# Swapping side chains on a minibinder for an anti-anti-sigma factor

A tyrosine stands out from an exposed strand of the target, an anti-anti-sigma regulatory factor from Hymenobacter. A 64-residue minibinder was modelled with its third strand alongside that strand and its helix near the target's C-terminal region. All structures and binding changes here were computed, not observed.

Target sequence: MRKLAIYVSGKQDCAGVSLRGGCADSAEAVYLQQALEQIIQQFRQRDLPCLWLDCRHLETLSWQGQRALLHVDNLARTAGICLFWCGLNALVGEQLRTSGLYSLLYVRTAKEYAGPLLLLEENLPATVQLVRRGENR

Starting binder: HKKEYDIYAEIFINDLGNPVVLVIGYPKDGSPDNIWLIRILPADTPDEEVREAKEIMIEILARQ

Predicted starting complex, target first:
Amino acid sequence: MRKLAIYVSGKQDCAGVSLRGGCADSAEAVYLQQALEQIIQQFRQRDLPCLWLDCRHLETLSWQGQRALLHVDNLARTAGICLFWCGLNALVGEQLRTSGLYSLLYVRTAKEYAGPLLLLEENLPATVQLVRRGENR
Amino acid sequence: HKKEYDIYAEIFINDLGNPVVLVIGYPKDGSPDNIWLIRILPADTPDEEVREAKEIMIEILARQ
Repeated sequence: MRKLAIYVSGKQDCAGVSLRGGCADSAEAVYLQQALEQIIQQFRQRDLPCLWLDCRHLETLSWQGQRALLHVDNLARTAGICLFWCGLNALVGEQLRTSGLYSLLYVRTAKEYAGPLLLLEENLPATVQLVRRGENR
Repeated sequence: HKKEYDIYAEIFINDLGNPVVLVIGYPKDGSPDNIWLIRILPADTPDEEVREAKEIMIEILARQ
């Protein structure tokens, strides 16, 4: 299972987050919560009321990770920011349904994602170990 | 026309005292039309891994 990687991207009129890998233990759940809290706090200063989360590559989500998502969603709502959770895989979707959290989140399909297109690129690594391609000069 | 980016890393501590490492790719010209990219890493990420994340950021943004 790959370690959780979090990418954020934006420009003037949109912003999004890509979640890639697994959130398997309490340390990864803390990291996920802290990272998303920071993103939300920065967005309070911006004129963007929505944040698009690309979850297509989120492989699994522990109970602690699910609690982190609920906390983050509540924080975002308090800050006036709507989080759209796009493209959850079947495993994570069922984990959230079993815990009762699925209906509390703004879940969307992968096709409904309206955030930055850079985050949809398949070549964003889930790890920091990427072999460099040939260099341009 | 190839876009130029500043690539750097910074430790950020939010108002709740929760530190993370940010690896940031930001357009040199500051244009709001140019996309920016941030990789968020745990605060205890080794320096070697942070350097690798910067190199990956360069590769990703070179395609822009």

Each mutant carried swaps in the binder and was compared with the incumbent, the best design up to that point.

## 1. R63K

Binder R63, on the helix, only grazed target E121 and N123. With lysine there, predicted binding was about the same, and the starting design stayed. K63 still brushed target N123, so exchanging positive side chains at this fringe seemed to matter little.

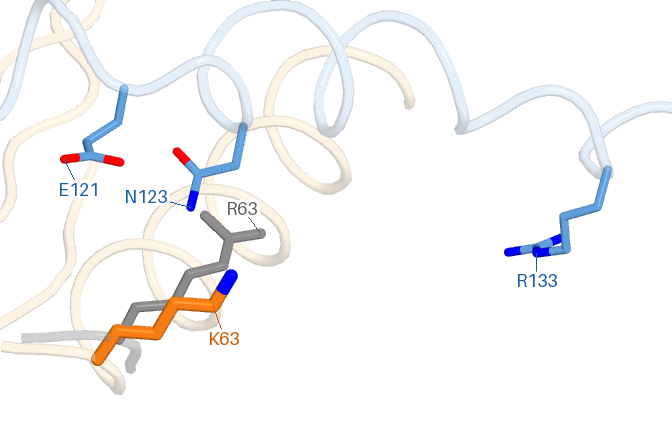
R63K near target E121 and N123, with the old side chain gray, the new one orange and target residues blue. Here and below, any dashes link polar atoms that lie close in one sampled model; the text goes by what most predictions agree on, which may be fewer bonds.

## 2. L41F

Binder L41, on the third strand, lightly touched target Y31 and V128. The mutant came out ahead in the prediction and became the incumbent.

F41 itself only skimmed target Y31, but the binder repositioned. Its N14 hydrogen-bonded to target Q38 and its L16 settled against Q34 and Q38, while some other contacts lapsed. The ring may have helped indirectly, by reseating the binder.

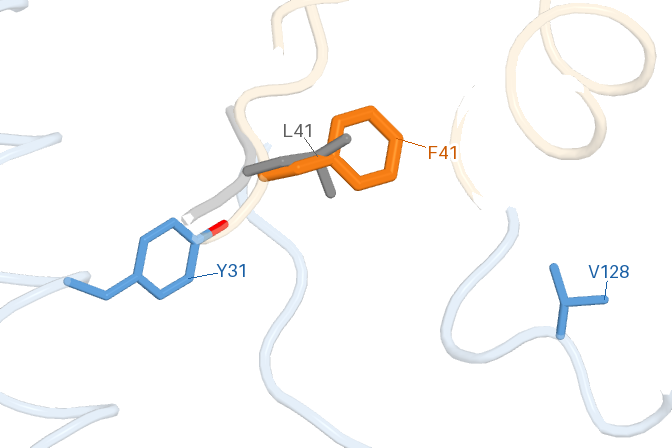
L41F beside target Y31 and V128.

## 3. W36M + R39G

Binder W36 covered target V8, S9 and G10, hydrogen-bonding to the last two. Binder R39 lay against target Y7 and hydrogen-bonded to it and to the P125 backbone. The mutant was expected to be a much weaker binder and was dropped. It could not be placed reliably, and neither swap could be blamed individually.

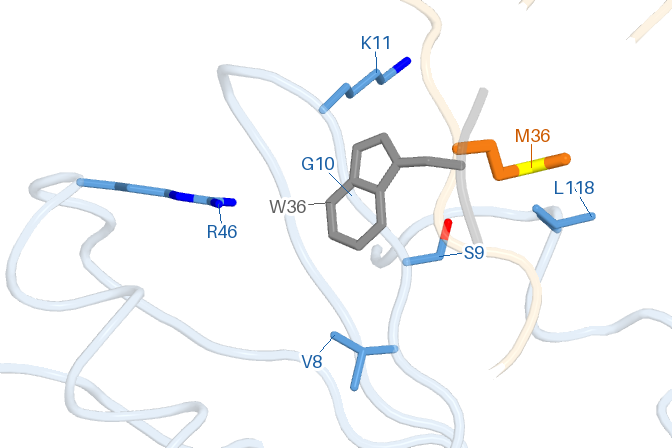
W36M overlaid on the earlier design's pose, near target V8, S9 and G10.

## 4. L37Q + E52D

Binder L37 rested among target Y7, L118 and L124, while helix residue E52 grazed V131. The modelled interface deteriorated sharply, and the incumbent stood.

In a shifted pose, Q37 hydrogen-bonded to target S9 and the L119 backbone, and D52 had no lasting partner. The new bonds probably did not repay the loss of leucine from a greasy patch, though D52 may have contributed.

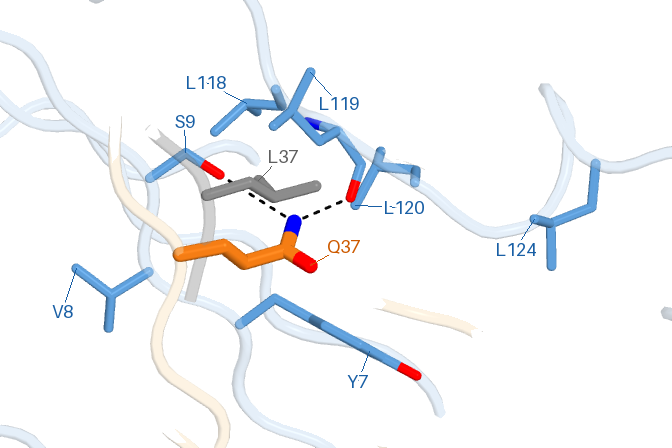
L37Q among target Y7, S9, L118, L119 and L124.

## 5. R39F + R63M

These swaps replaced the binder arginine bonded to target Y7 and P125, and the one brushing N123. The mutant fell far behind in the prediction and was discarded.

F39 leaned on target A5 and Y7 without arginine's hydrogen bonds, and M63 made no persistent contact. Binder M57 also left target Y7, suggesting that the new ring disturbed the packing around it.

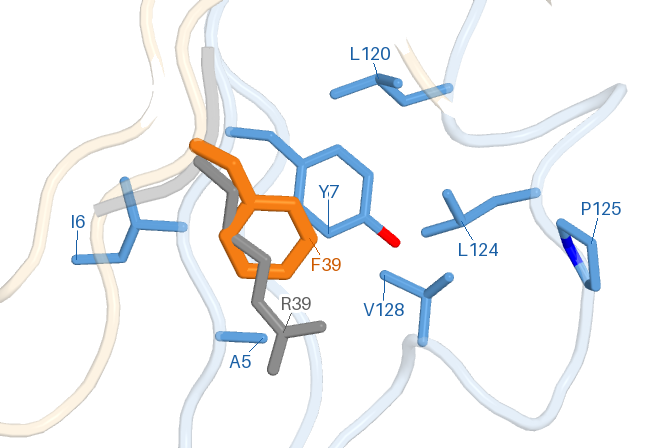
R39F near target A5, Y7 and P125.

## 6. R39Q + F41Y

Binder R39 again gave up its place at target Y7 and P125, and F41, at the edge of Y31, gained a hydroxyl. Much weaker binding was expected, so neither swap was kept.

Q39 touched target Y7 and hydrogen-bonded to the I6 backbone, while Y41 remained peripheral. The binder moved, and its L37 and M57 both lost target Y7, a plausible source of the penalty.

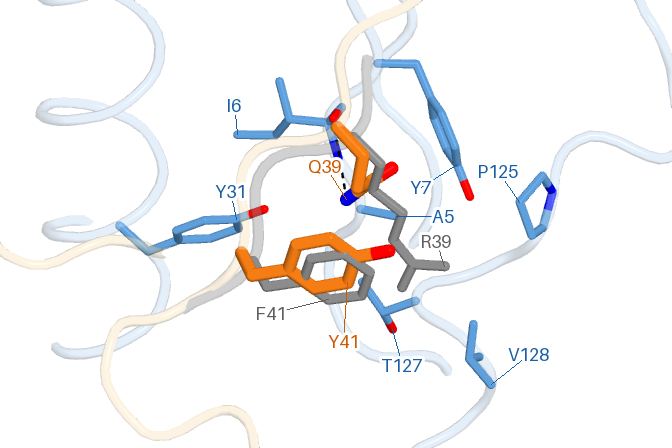
R39Q + F41Y near target I6, Y7 and Y31.

## 7. L16N + I38T

Binder L16, in a loop, lay against target Q34 and Q38, and I38 paired with V8 through the backbone. The modelled interface improved, making this the incumbent.

N16 touched the glutamines only lightly, and T38 kept the pairing. Threonine, branched like isoleucine, suits a strand, but the contacts did not explain the gain or show which swap supplied it.

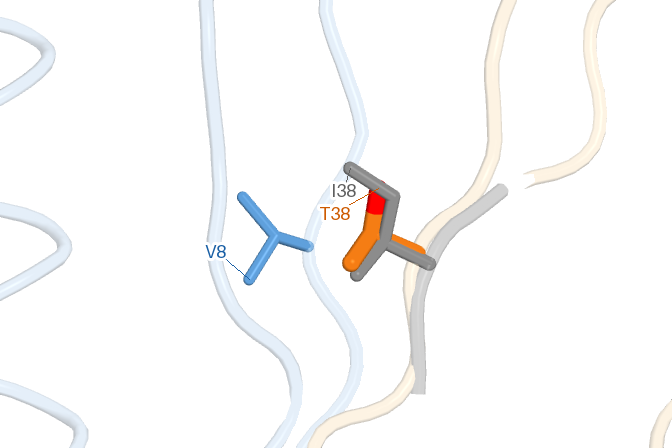
I38T opposite target V8.

## 8. D15E + L37K

Binder D15 had no regular partner, whereas L37 nestled against target Y7 and L118. This mutant came out far behind in the prediction and was set aside. No dependable pose emerged. A charge in that hydrophobic patch was the likelier cause, echoing L37Q, although neither was tested alone.

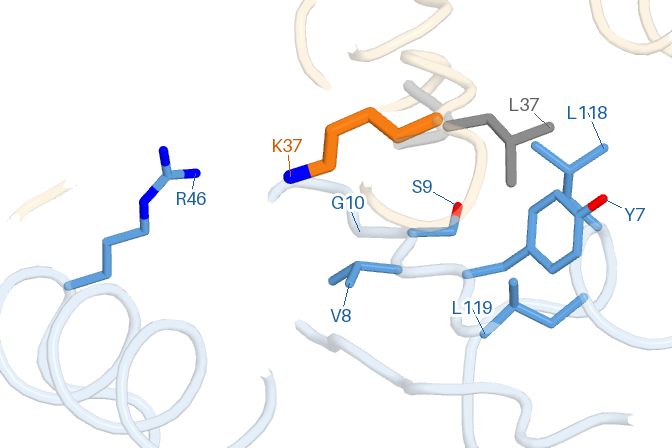
L37K overlaid on the earlier design's pose, near target Y7, L118 and L119.

## 9. I40A + F41A

Binder I40 hydrogen-bonded through its backbone to target I6 and Y31, and its side chain met A35 and I39. Binder F41 grazed target Y31. Predicted binding was far weaker, and the incumbent remained. The model found no convincing placement, perhaps because two alanines left too little nonpolar surface to seat the strand.

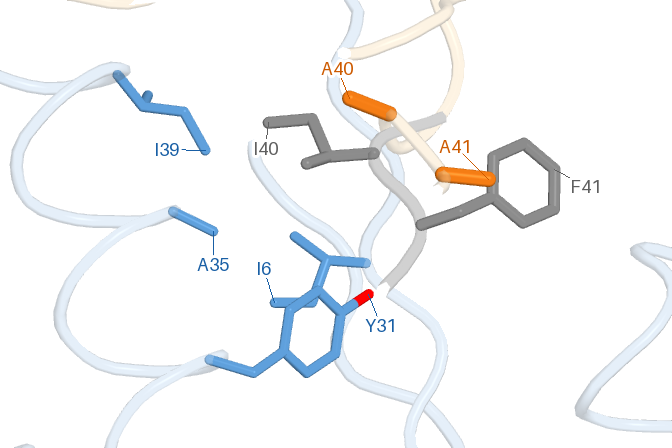
I40A + F41A overlaid on the earlier design's pose, near target I6, Y31, A35 and I39.

## 10. I40M

Binder I40, lodged against target A35 and I39, now changed alone. The modelled interface deteriorated greatly, and isoleucine stayed.

M40 kept the same partners and backbone bonds, so the contacts offered no explanation. Possibly the flexible methionine supported the strand less well than a compact, branched side chain.

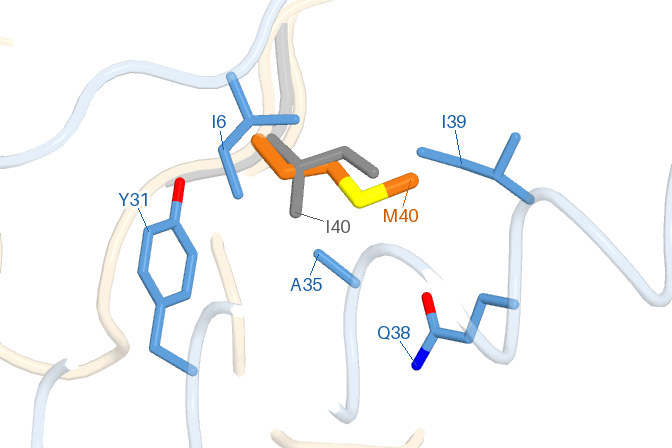
I40M near target I6, Y31, A35 and I39.

## 11. W36M + R63K

Binder W36 spread over target V8, S9, G10 and F43, and R63 brushed N123. The mutant was expected to be a stronger binder and took over as incumbent.

M36 retained only the backbone bond to target S9, K63 had no consistent partner, and binder P32 gained a backbone bond to target K11. Since R63K alone had been neutral in the starting design, W36M was the likelier contributor, perhaps by letting the neighbouring loop settle.

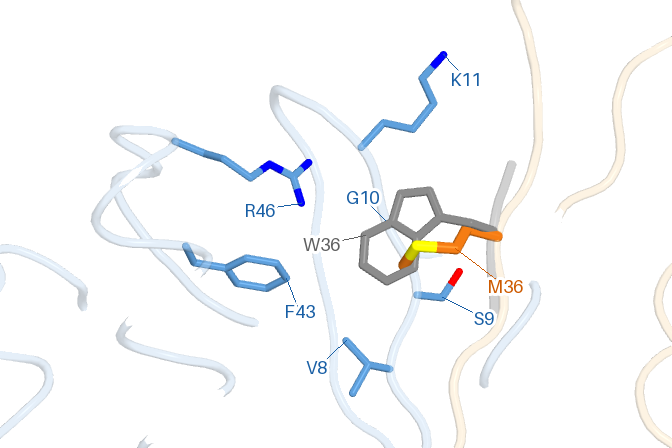
W36M near target V8, S9, G10, K11 and F43.

## 12. L37Y + I40Y

Tyrosines replaced binder L37, against target Y7 and L118, and I40, against A35 and I39. The mutant came out behind in the prediction and was not retained.

Y37 additionally reached target L124, and Y40 spread onto I6, V8 and Y31. However, binder P32 lost target K11 and binder L61 lost L118. The larger rings may have gained local contact at the expense of overall fit.

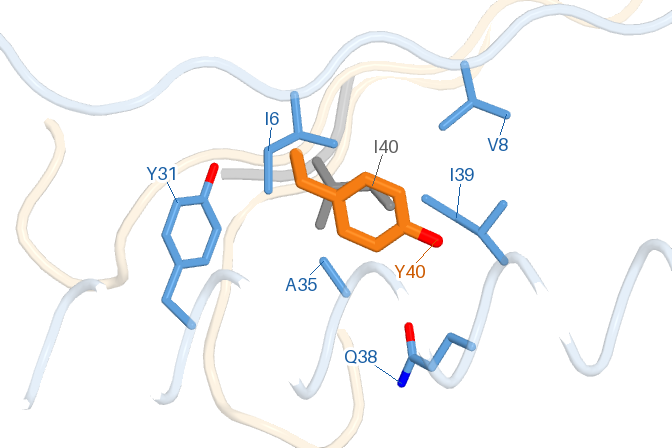
I40Y among target I6, V8, Y31, A35 and I39.

## 13. P32H + I60L

Binder P32 made a backbone bond to target K11, and helix residue I60 leaned on L124. The prediction hardly moved, so the incumbent held. H32 lost the bond, while L60 touched target E121 as well as L124. The changes may have been minor or may have cancelled.

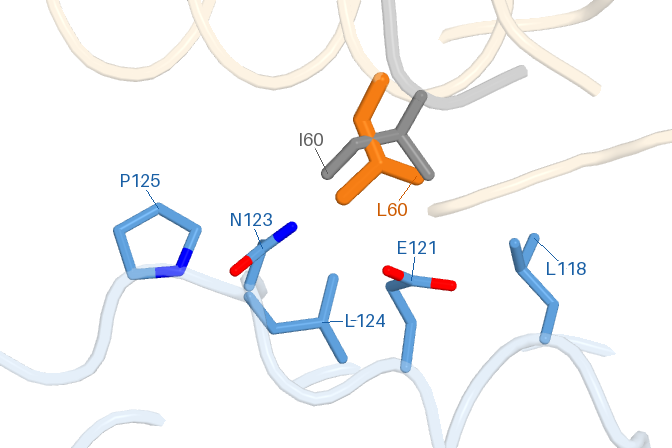
I60L near target E121 and L124.

## 14. R39G + P46T

Binder R39 lay along target Y7 and hydrogen-bonded to Y7, T127 and the P125 backbone. Binder P46, in a loop, had no stable partner. The modelled interface improved, and both swaps entered the incumbent.

G39 only skimmed target I6 and Y7, and T46 stayed unengaged. Binder F41, however, now lay against target A5 and Y7, and binder N18 met Y31, although a few contacts elsewhere disappeared. Removing arginine may have made room for the ring. W36M and R39G, heavily penalised together in mutant 3, now coexisted, so their effect apparently depended on the other swaps present.

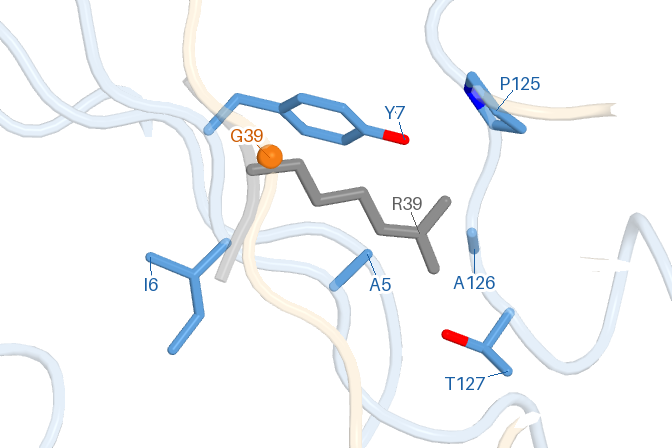
R39G near target A5, I6, Y7, P125 and T127.

## 15. N34S + E52I

Binder N34, in a loop, made a backbone bond to target K11, and E52 grazed L130. The mutant was expected to bind about as well and was not adopted. S34 lost the bond, and I52 still only grazed target L130, probably too distant to profit from being hydrophobic.

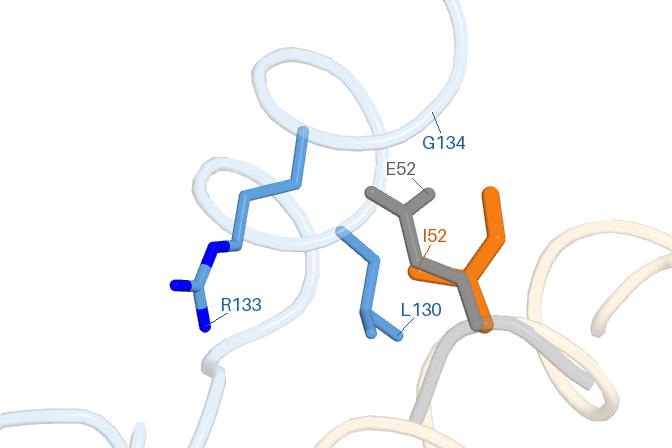
E52I near target L130.

## 16. I40K + F41I

Binder I40 paired with target I6 and touched A35, while F41 covered A5 and Y7. The mutant trailed far behind in the prediction, leaving the incumbent in place. Its position was unresolved. Putting a charge in a nonpolar niche and removing the ring from target Y7 could each have been costly.

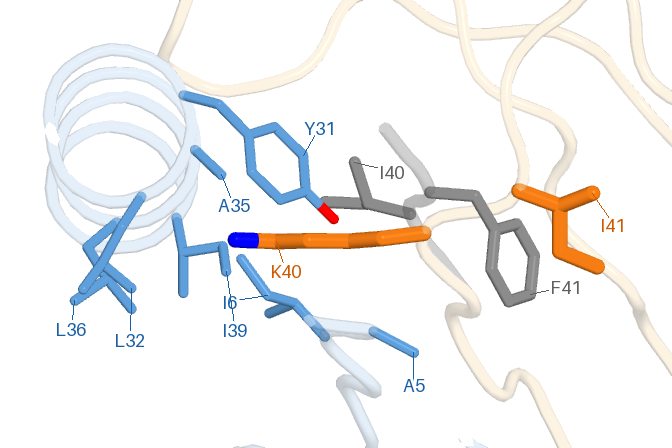
I40K + F41I overlaid on the earlier design's pose, near target A5, I6, A35 and I39.

## 17. M57W

Binder M57 reached from the helix to target Y7. With tryptophan there, a much weaker binder was expected, and the swap was rejected. No trustworthy pose was found, plausibly because the rigid double ring could not fit where methionine had.

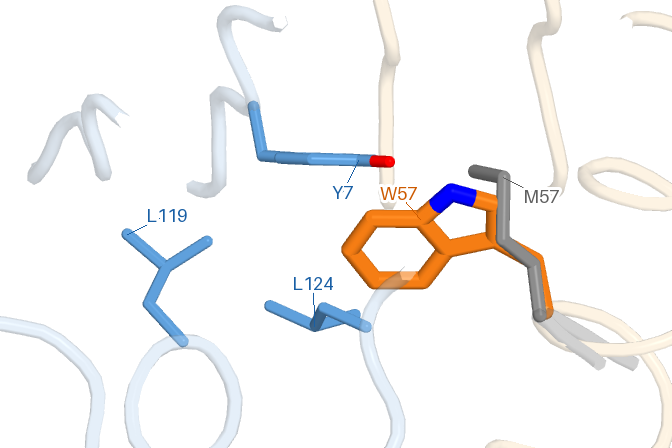
M57W near target Y7, L119 and L124.

## 18. T38I + I60L

Binder T38 paired with the backbone of target V8, and I60 rested on E121, N123 and L124. The modelled interface deteriorated severely, and the incumbent survived.

The binder adopted a different pose in which neither new residue held the target. I60L had been tolerated alongside P32H, so suspicion fell on T38I, though earlier designs had paired with the target using isoleucine there.

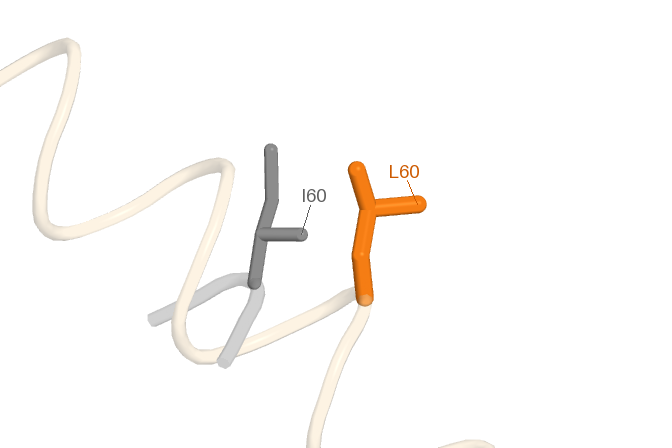
I60L, with the old binder overlaid on the new pose and no target residue near enough to draw.

## What this target wants from a binder

Mutant 14 was the best design overall, with a confidently modelled interface and far stronger predicted binding than the start. It carried L16N, W36M, I38T, R39G, L41F, P46T and R63K.

Final binder: HKKEYDIYAEIFINDNGNPVVLVIGYPKDGSPDNIMLTGIFPADTTDEEVREAKEIMIEILAKQ

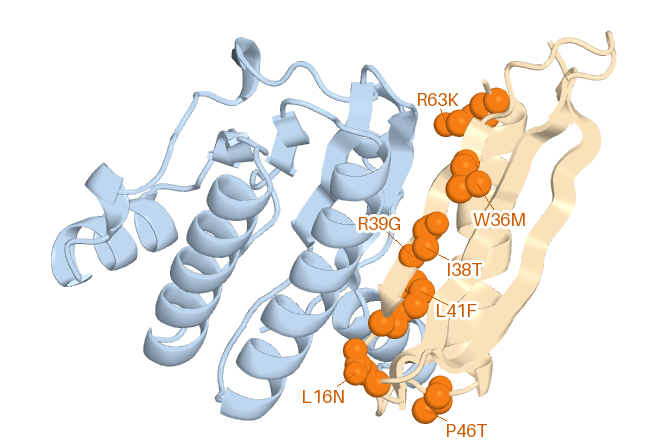
The final complex, with the target pale blue, the binder pale orange and side chains that differ from the start as orange spheres.

The predictions favored a strand whose backbone bonded to the target's, with binder positions 36, 38 and 40 meeting target S9, V8 and I6. They favored hydrophobic side chains around target Y7: leucine at binder 37, phenylalanine at 41 and methionine at 57. Isoleucine at 40, facing target A35, was preferred over every replacement tried. Methionine at 36, threonine at 38 and glycine at 39 suited the final combination, without being established as independent gains.

Around this core, binder I56 and I60 rested on target P125 and L124, and binder D44 and K63 formed salt bridges with target K3 and E121. The predictions argued against polar or charged residues at 37, lysine or alanine at 40, and extra bulk at 37, 40 or 57, although most of those swaps were tested in pairs. More contacts did not reliably mean better predicted binding.